Client: A tyrosine on one helix of the target, a DUF3305 domain-containing protein from Pseudomonadota, meets both an arginine and an isoleucine of my 90-residue minibinder.

The target is: MREFPIAVVMERRRLDNLWVDEAWEAVGVVPAFAEVDPAPRQIVAETGRAQWRVGGFALELFRDEAENYFSNLSAPVPKVFVMWRREGELALPAAVSVSYGEAARWLDAGEQVDGVPMSREVADWVGEFVNAHYRPEPRRKVRRNDPLAEDRVASGGQA

The starting binder is: NRAARRLYKALLYLVFEARRGRRGRGEAFRSVLRLLKDFRREYDDADEFKYNRGRIFLRSMANSRSNRYFSEDDLRELEDLLDFVARYLQ

Modelled complex:
Amino acid sequence: MREFPIAVVMERRRLDNLWVDEAWEAVGVVPAFAEVDPAPRQIVAETGRAQWRVGGFALELFRDEAENYFSNLSAPVPKVFVMWRREGELALPAAVSVSYGEAARWLDAGEQVDGVPMSREVADWVGEFVNAHYRPEPRRKVRRNDPLAEDRVASGGQA
Amino acid sequence: NRAARRLYKALLYLVFEARRGRRGRGEAFRSVLRLLKDFRREYDDADEFKYNRGRIFLRSMANSRSNRYFSEDDLRELEDLLDFVARYLQ
């Protein structure tokens, strides 16, 4: 299975600040199998703090990103990355990923990105994919369909 | 190694604040994020994954933090980033 359906939990906090009166953050990622209503739904309403569950997303895995997934799982706190934008009164997720490379590209484009700690269920699912498709050749990054991939190591795949 | 020293000192301060149970401030994270970018310019061969992990973490902390306490996960992220930068103090 190459998709893992999820919902994202977005949180708004009120700030005591003349210039900025609220801050938004993606704070949770939950499985959303059999989700039929992805519309944002408020799930917490407390003084100064509110949360919305937003469905309709799925994590998707690609073989040529396997090194990025391995690196994520090897980090002290593996993450699900959530790109979000203001949509009227709410901040809503726009994209999700477990790839550091994709998250870095979002940041380069000026997008808002949060890393949510990866649940055990998601980490196991990503781990199974990495175990099946990642073959570490430590001296270079390998393009899976490039027969000259060894010559490409000198170009530095860390860009 | 000026950029690495400045970044290391700033990260060490945050680690000590986290260990003491103090609150994080967005401006401190924004300052450390600027130092991380300076470090990357000086050490452009540094591990891309560790750089991006640090950048994403610091940006998120800077955007969302309003005088809240560091979590145990936050401390682990800071310590990992500190160890990464320490390799360049030679």

Consultant: That is Tyr100, which forms a hydrophobic patch with the target's Phe81, Ala103 and Leu107. Binder helix 3 covers it, while helix 4 meets the target's Pro76, Val77 and Lys79. All structures and binding effects here are computed, and none is tested by experiment.

Client: Each change is to the binder, made on the best design so far, the baseline. Does Arg53 to Ala with Ile56 to Lys hold the target more firmly than the start?

Consultant: No, far less firmly, by prediction. On helix 3, Arg53 lies against the target's Ala75, Pro76 and Tyr100, and Ile56 sits in the hydrophobic patch. With both changed, no reliable pose emerges. Burying a charge and shortening the arginine could each be costly.

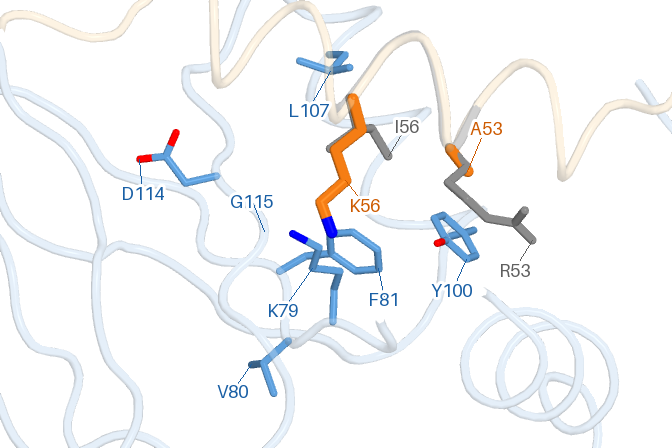
Ile56 to Lys and Arg53 to Ala, overlaid on the earlier pose, with old side chains gray, new ones orange and target residues, including Phe81, Tyr100 and Leu107, blue. In every panel, a dashed line is a polar contact in that particular model; only those that persist from model to model count as bonds in the text.

Client: Characterise the effect of Glu77 to Asp.

Consultant: Favourable: predicted binding improves, and this becomes the baseline. The helix 4 residue keeps its salt bridge to the target's Lys79 and now also rests on target Val77, as does the binder's Arg76. The shorter acid may let the helix settle closer.

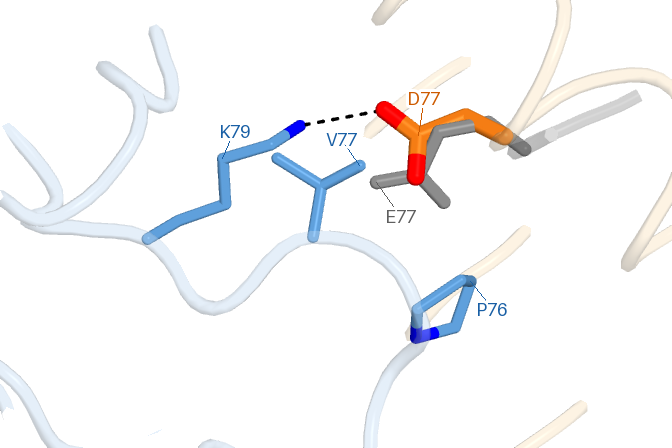
Glu77 to Asp beside the target's Pro76, Val77 and Lys79.

Client: What's the verdict on Ile56 to Val?

Consultant: Unfavourable, with weaker predicted binding. Valine still reaches the target's Phe81, Tyr100, Ala103 and Leu107, but with one carbon fewer it probably fills the space less well.

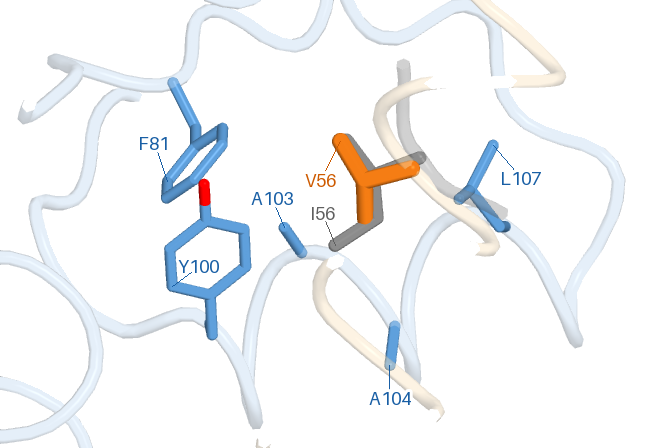
Ile56 to Val among the target's Phe81, Tyr100 and Leu107.

Client: What do Ser60 to Thr and Arg65 to Glu do to affinity?

Consultant: They reduce it in the model. On helix 3, position 60 trades a hydrogen bond to the target's Asp114 for bonds to the backbone of Val113 and Gly115. Position 65 loses its faint contact with target Leu15 and Glu22. Binder Ser64 gains a hydrogen bond to target Glu25, apparently too little to compensate.

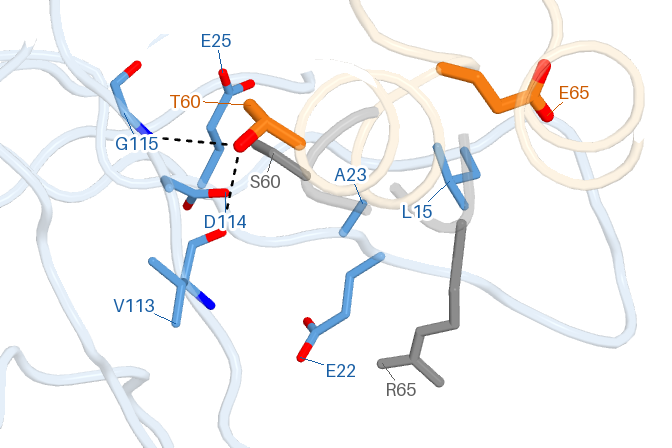
Ser60 to Thr and Arg65 to Glu near the target's Glu22, Glu25 and Asp114.

Client: Does Asn52 to Ala with Arg55 to Gln give a firmer hold?

Consultant: No, a much weaker one is predicted. On helix 3, Ala52 sits against the target's Ala104, which asparagine only grazes. Gln55 touches target Leu107 but gives up the salt bridge to Asp108. The binder shifts, losing its links to target Asp114 and Glu25, perhaps because that bridge helps to position it.

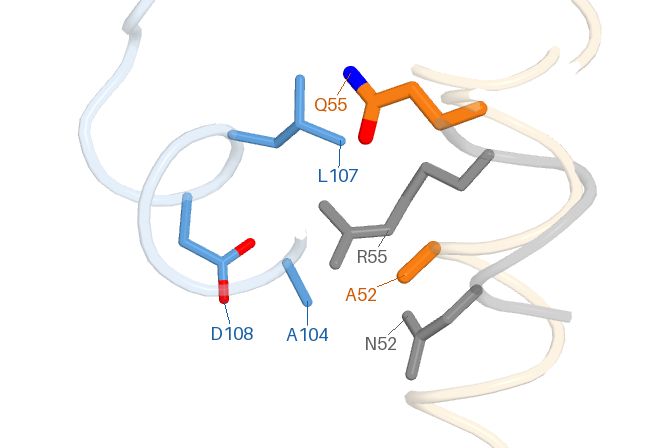
Arg55 to Gln and Asn52 to Ala facing the target's Ala104, Leu107 and Asp108.

Client: Characterise Phe49 to Pro with Asp80 to Ala.

Consultant: Very unfavourable: modelled binding suffers badly. In the baseline, Phe49 touches the target's Ser71 and Asp80 its Pro76, but this design cannot be placed with confidence. Proline may disrupt helix 3, though neither change is tested alone.

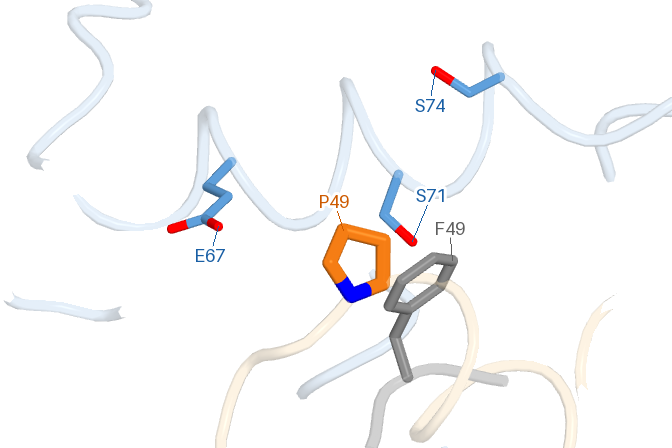
Phe49 to Pro near the target's Glu67, Ser71 and Ser74.

Client: What's the verdict on Ile56 to Val with Arg68 to Glu?

Consultant: Unfavourable, with far weaker predicted binding. Val56 loses the target's Ala103, loop residue 68 loses its salt bridge to target Glu25, and the pose moves. Valine alone costs less, which suggests that putting an acid near Glu25 adds to the damage.

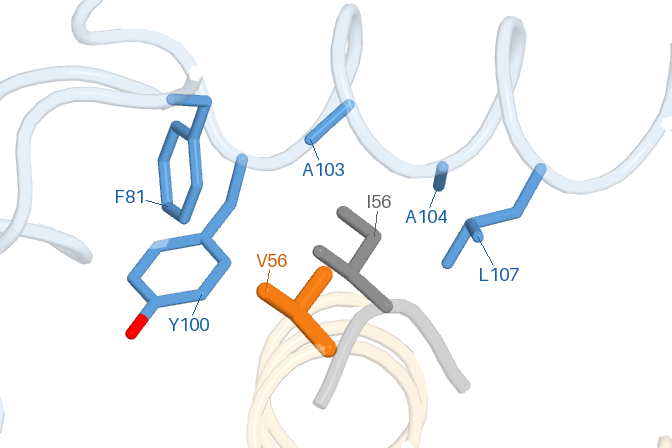
Ile56 to Val beside the target's Phe81, Tyr100 and Ala103.

Client: What does Asp80 to Leu do to affinity?

Consultant: It lowers predicted affinity. Either side chain on helix 4 rests on the target's Pro76, but binder Arg53 now loses touch with target Ala75. Extra hydrophobic bulk seems to buy nothing here.

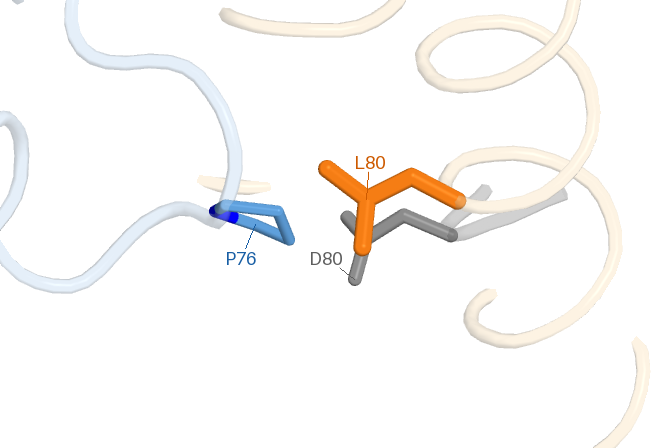
Asp80 to Leu against the target's Pro76.

Client: Is the target held more firmly with Asp45 to Ser and Arg53 to Met?

Consultant: No, far less firmly in the model. Loop residue Asp45 has no lasting target contact, whereas Arg53 lies on the target's Ala75 and Tyr100. No dependable pose remains, and losing the arginine is the likelier cause, although methionine is also long and flexible.

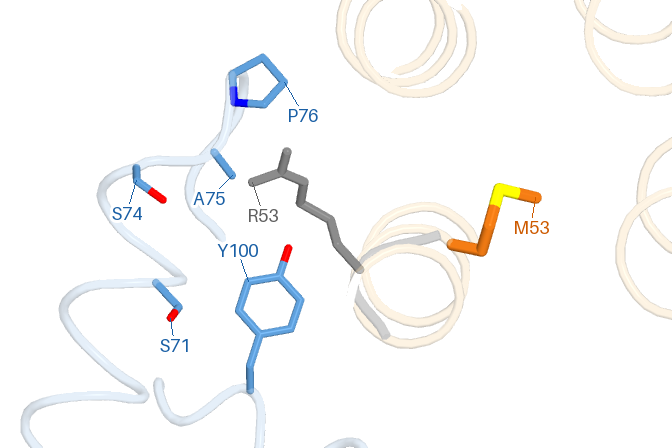
Arg53 to Met, overlaid on the earlier pose, near the target's Ala75 and Tyr100.

Client: Characterise Arg53 to Val with Asp73 to Val.

Consultant: Strongly unfavourable for predicted binding. Asp73 on helix 4 meets the target's Val77 and Pro117 in the baseline, but the new placement is too uncertain to read. Valine may be too short to replace Arg53, and it suits helices poorly at either position.

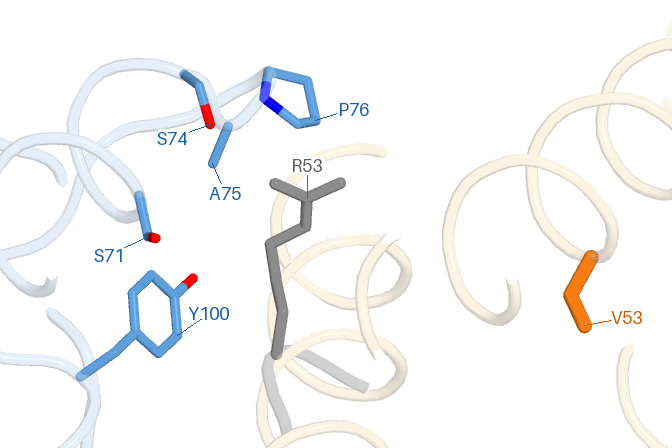
Arg53 to Val, overlaid on the earlier pose, by the target's Ala75, Pro76 and Tyr100.

Client: What's the verdict on Ala46 to Phe with Arg55 to Ile?

Consultant: Unfavourable, with much weaker binding expected. Ala46 sits in a loop without steady target contact, while isoleucine cannot reproduce Arg55's salt bridge to target Asp108. That loss is plausible as a cause, but there is no trustworthy pose to confirm it.

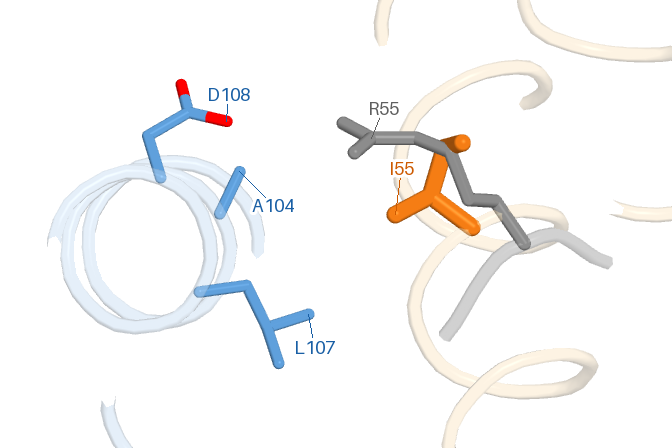
Arg55 to Ile opposite the target's Leu107 and Asp108.

Client: What do Phe49 to Leu and Arg53 to Asn do to affinity?

Consultant: They cut predicted affinity sharply. Both shrink helix 3 side chains that cover the target's Ser71, Ala75 and Tyr100, and the binder finds no convincing position. The lost coverage may explain it.

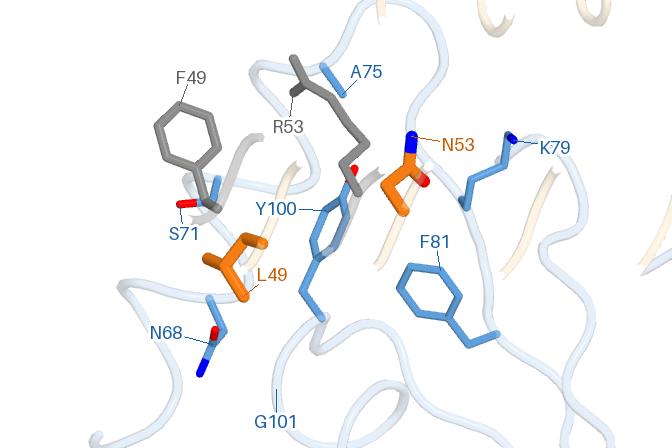
Arg53 to Asn and Phe49 to Leu near the target's Ser71, Ala75 and Tyr100.

Client: Does Arg53 to Ser with Arg68 to Tyr bind more firmly than the baseline?

Consultant: No, far less firmly, by prediction. Serine lacks arginine's reach toward target Tyr100, and tyrosine has no positive charge for target Glu25. Either could explain why the pose is unresolved.

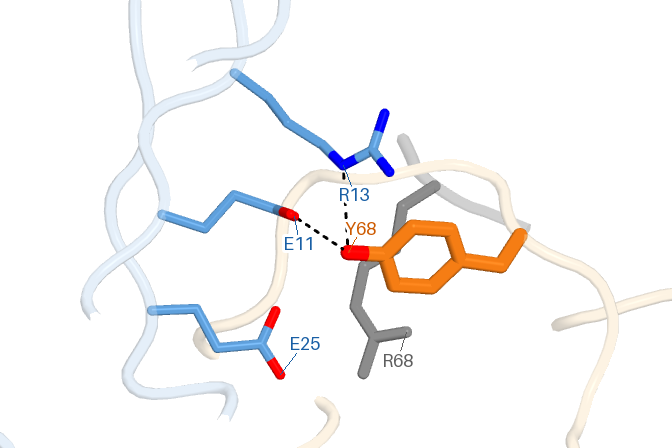
Arg68 to Tyr near the target's Glu11, Arg13 and Glu25.

Client: Characterise Ile56 to Phe with Asp73 to Ile.

Consultant: Unfavourable: computed binding suffers. Ile73 keeps the contacts with target Val77 and Pro117. Phe56 covers the patch and extends to the target's Val113, Asp114 and Gly115, but the binder moves and its Ser60 loses the bond to Asp114. The ring may be too bulky.

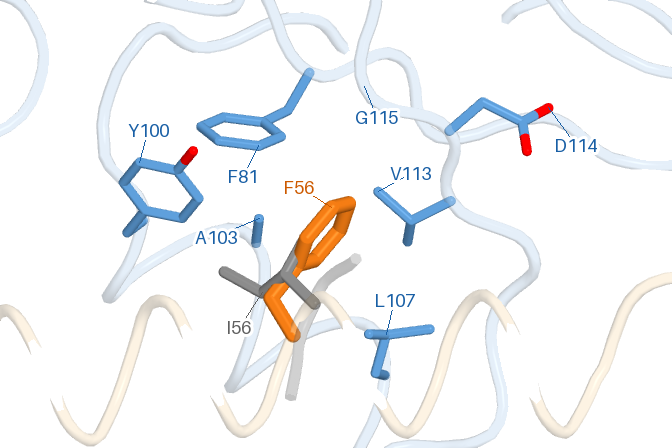
Ile56 to Phe among the target's Phe81, Tyr100, Leu107 and Asp114.

Client: What's the verdict on Asn67 to Tyr with Arg76 to Ala?

Consultant: Favourable: predicted binding improves, and both join the baseline. At the end of helix 3, position 67 goes from grazing the target's Arg13 to grazing its Leu15. On helix 4, Arg76 rests on target Val77, while alanine only brushes it and Pro76. These contacts don't explain the gain.

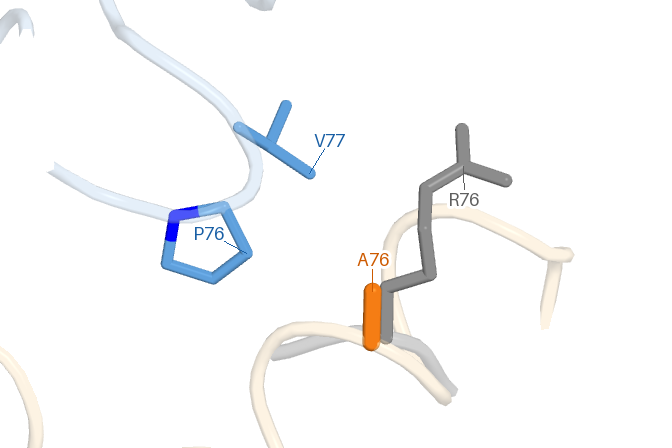
Arg76 to Ala beside the target's Pro76 and Val77.

Client: What do Ile56 to Leu and Tyr67 to Phe do to affinity?

Consultant: They reduce modelled affinity greatly. Leu56 touches the same patch, but Phe67 loses the light contact with target Leu15. The pose shifts, breaking hydrogen bonds from binder Ser60 and Asn63 to target Asp114 and Gln112. Leucine's different branching or the missing hydroxyl could be responsible.

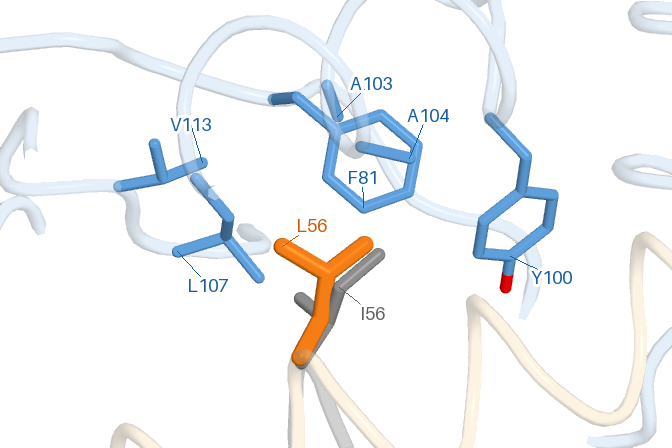
Ile56 to Leu among the target's Phe81, Tyr100 and Leu107.

Client: Do Arg59 to His and Tyr69 to Pro leave the target more firmly bound?

Consultant: Yes, more firmly in the prediction, and both are carried forward. His59 on helix 3 lies against the target's Leu107, which arginine only skims. Loop position 69 makes no steady target contact either way. Closer packing or a stiffer loop might help.

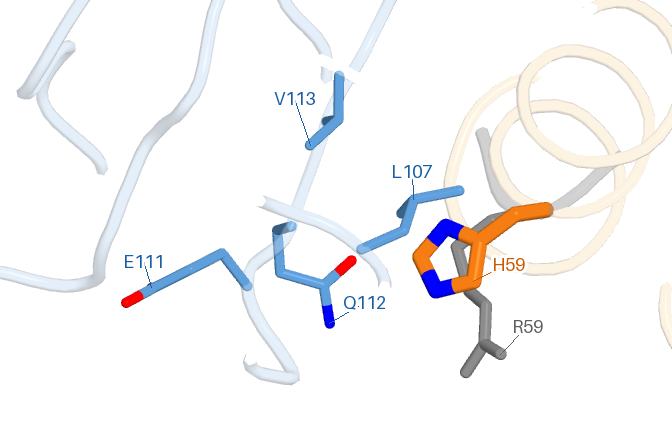
Arg59 to His near the target's Leu107, Glu111 and Gln112.

Client: Characterise Phe49 to Val with Ile56 to Val.

Consultant: Unfavourable: predicted binding weakens. Val49 still meets the target's Ser71, and Val56 adds target Ala104. As the pose shifts, binder Arg53 gains a hydrogen bond to Ser71's backbone, while Arg55 leaves target Leu107. The smaller side chains probably fit less snugly.

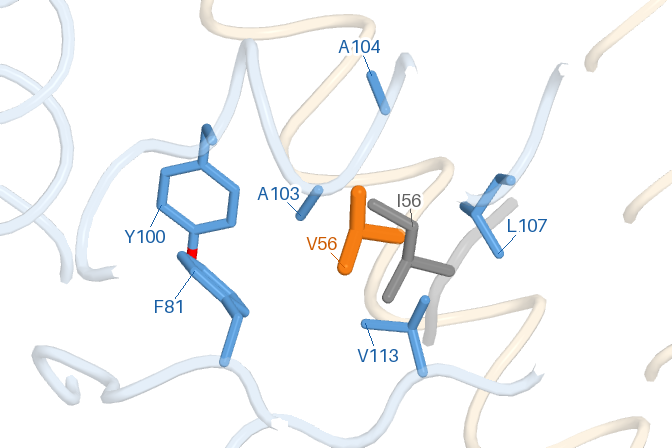
Ile56 to Val near the target's Tyr100, Ala104 and Leu107.

Client: Which design is best overall?

Consultant: The one combining Glu77 to Asp, Asn67 to Tyr, Arg76 to Ala, Arg59 to His and Tyr69 to Pro. It is predicted to bind far better than the start, with a confidently modelled interface.

Its sequence is: NRAARRLYKALLYLVFEARRGRRGRGEAFRSVLRLLKDFRREYDDADEFKYNRGRIFLHSMANSRSYRPFSEDDLADLEDLLDFVARYLQ

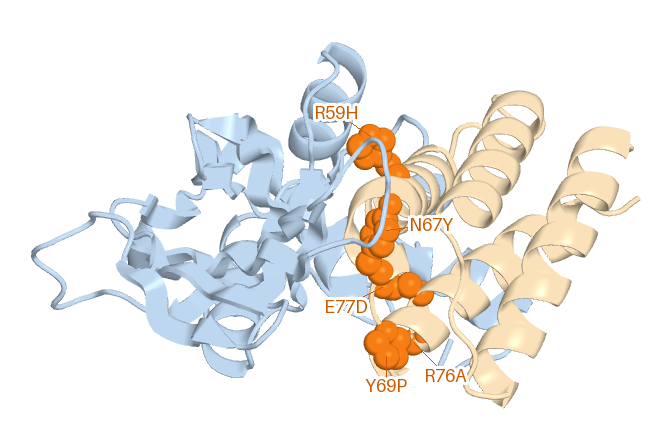
The whole final complex, with the target pale blue, the binder pale orange and side chains that differ from the start as orange spheres.

Client: What does this target want from a binder?

Consultant: The predictions favour isoleucine at binder position 56, against the target's Phe81, Tyr100, Ala103 and Leu107. Around it they favour Arg53 on target Ala75 and Tyr100, Phe49 on Ser71, His59 on Leu107, and a small hydroxyl, Ser60, bonding to Asp114. In the best design, binder Tyr67 also settles on target Leu15 and Ala23.

They favour complementary charges too: binder Arg55 for target Asp108, Arg65 and Arg68 for Glu25, and the short Asp77 for Lys79, the only gain traced to a single change.

They argue against valine at 56 and leucine at 80. Designs that otherwise replace Ile56, or replace Arg53, Arg55 or Arg68, also fare worse in every case, though that evidence comes from paired changes.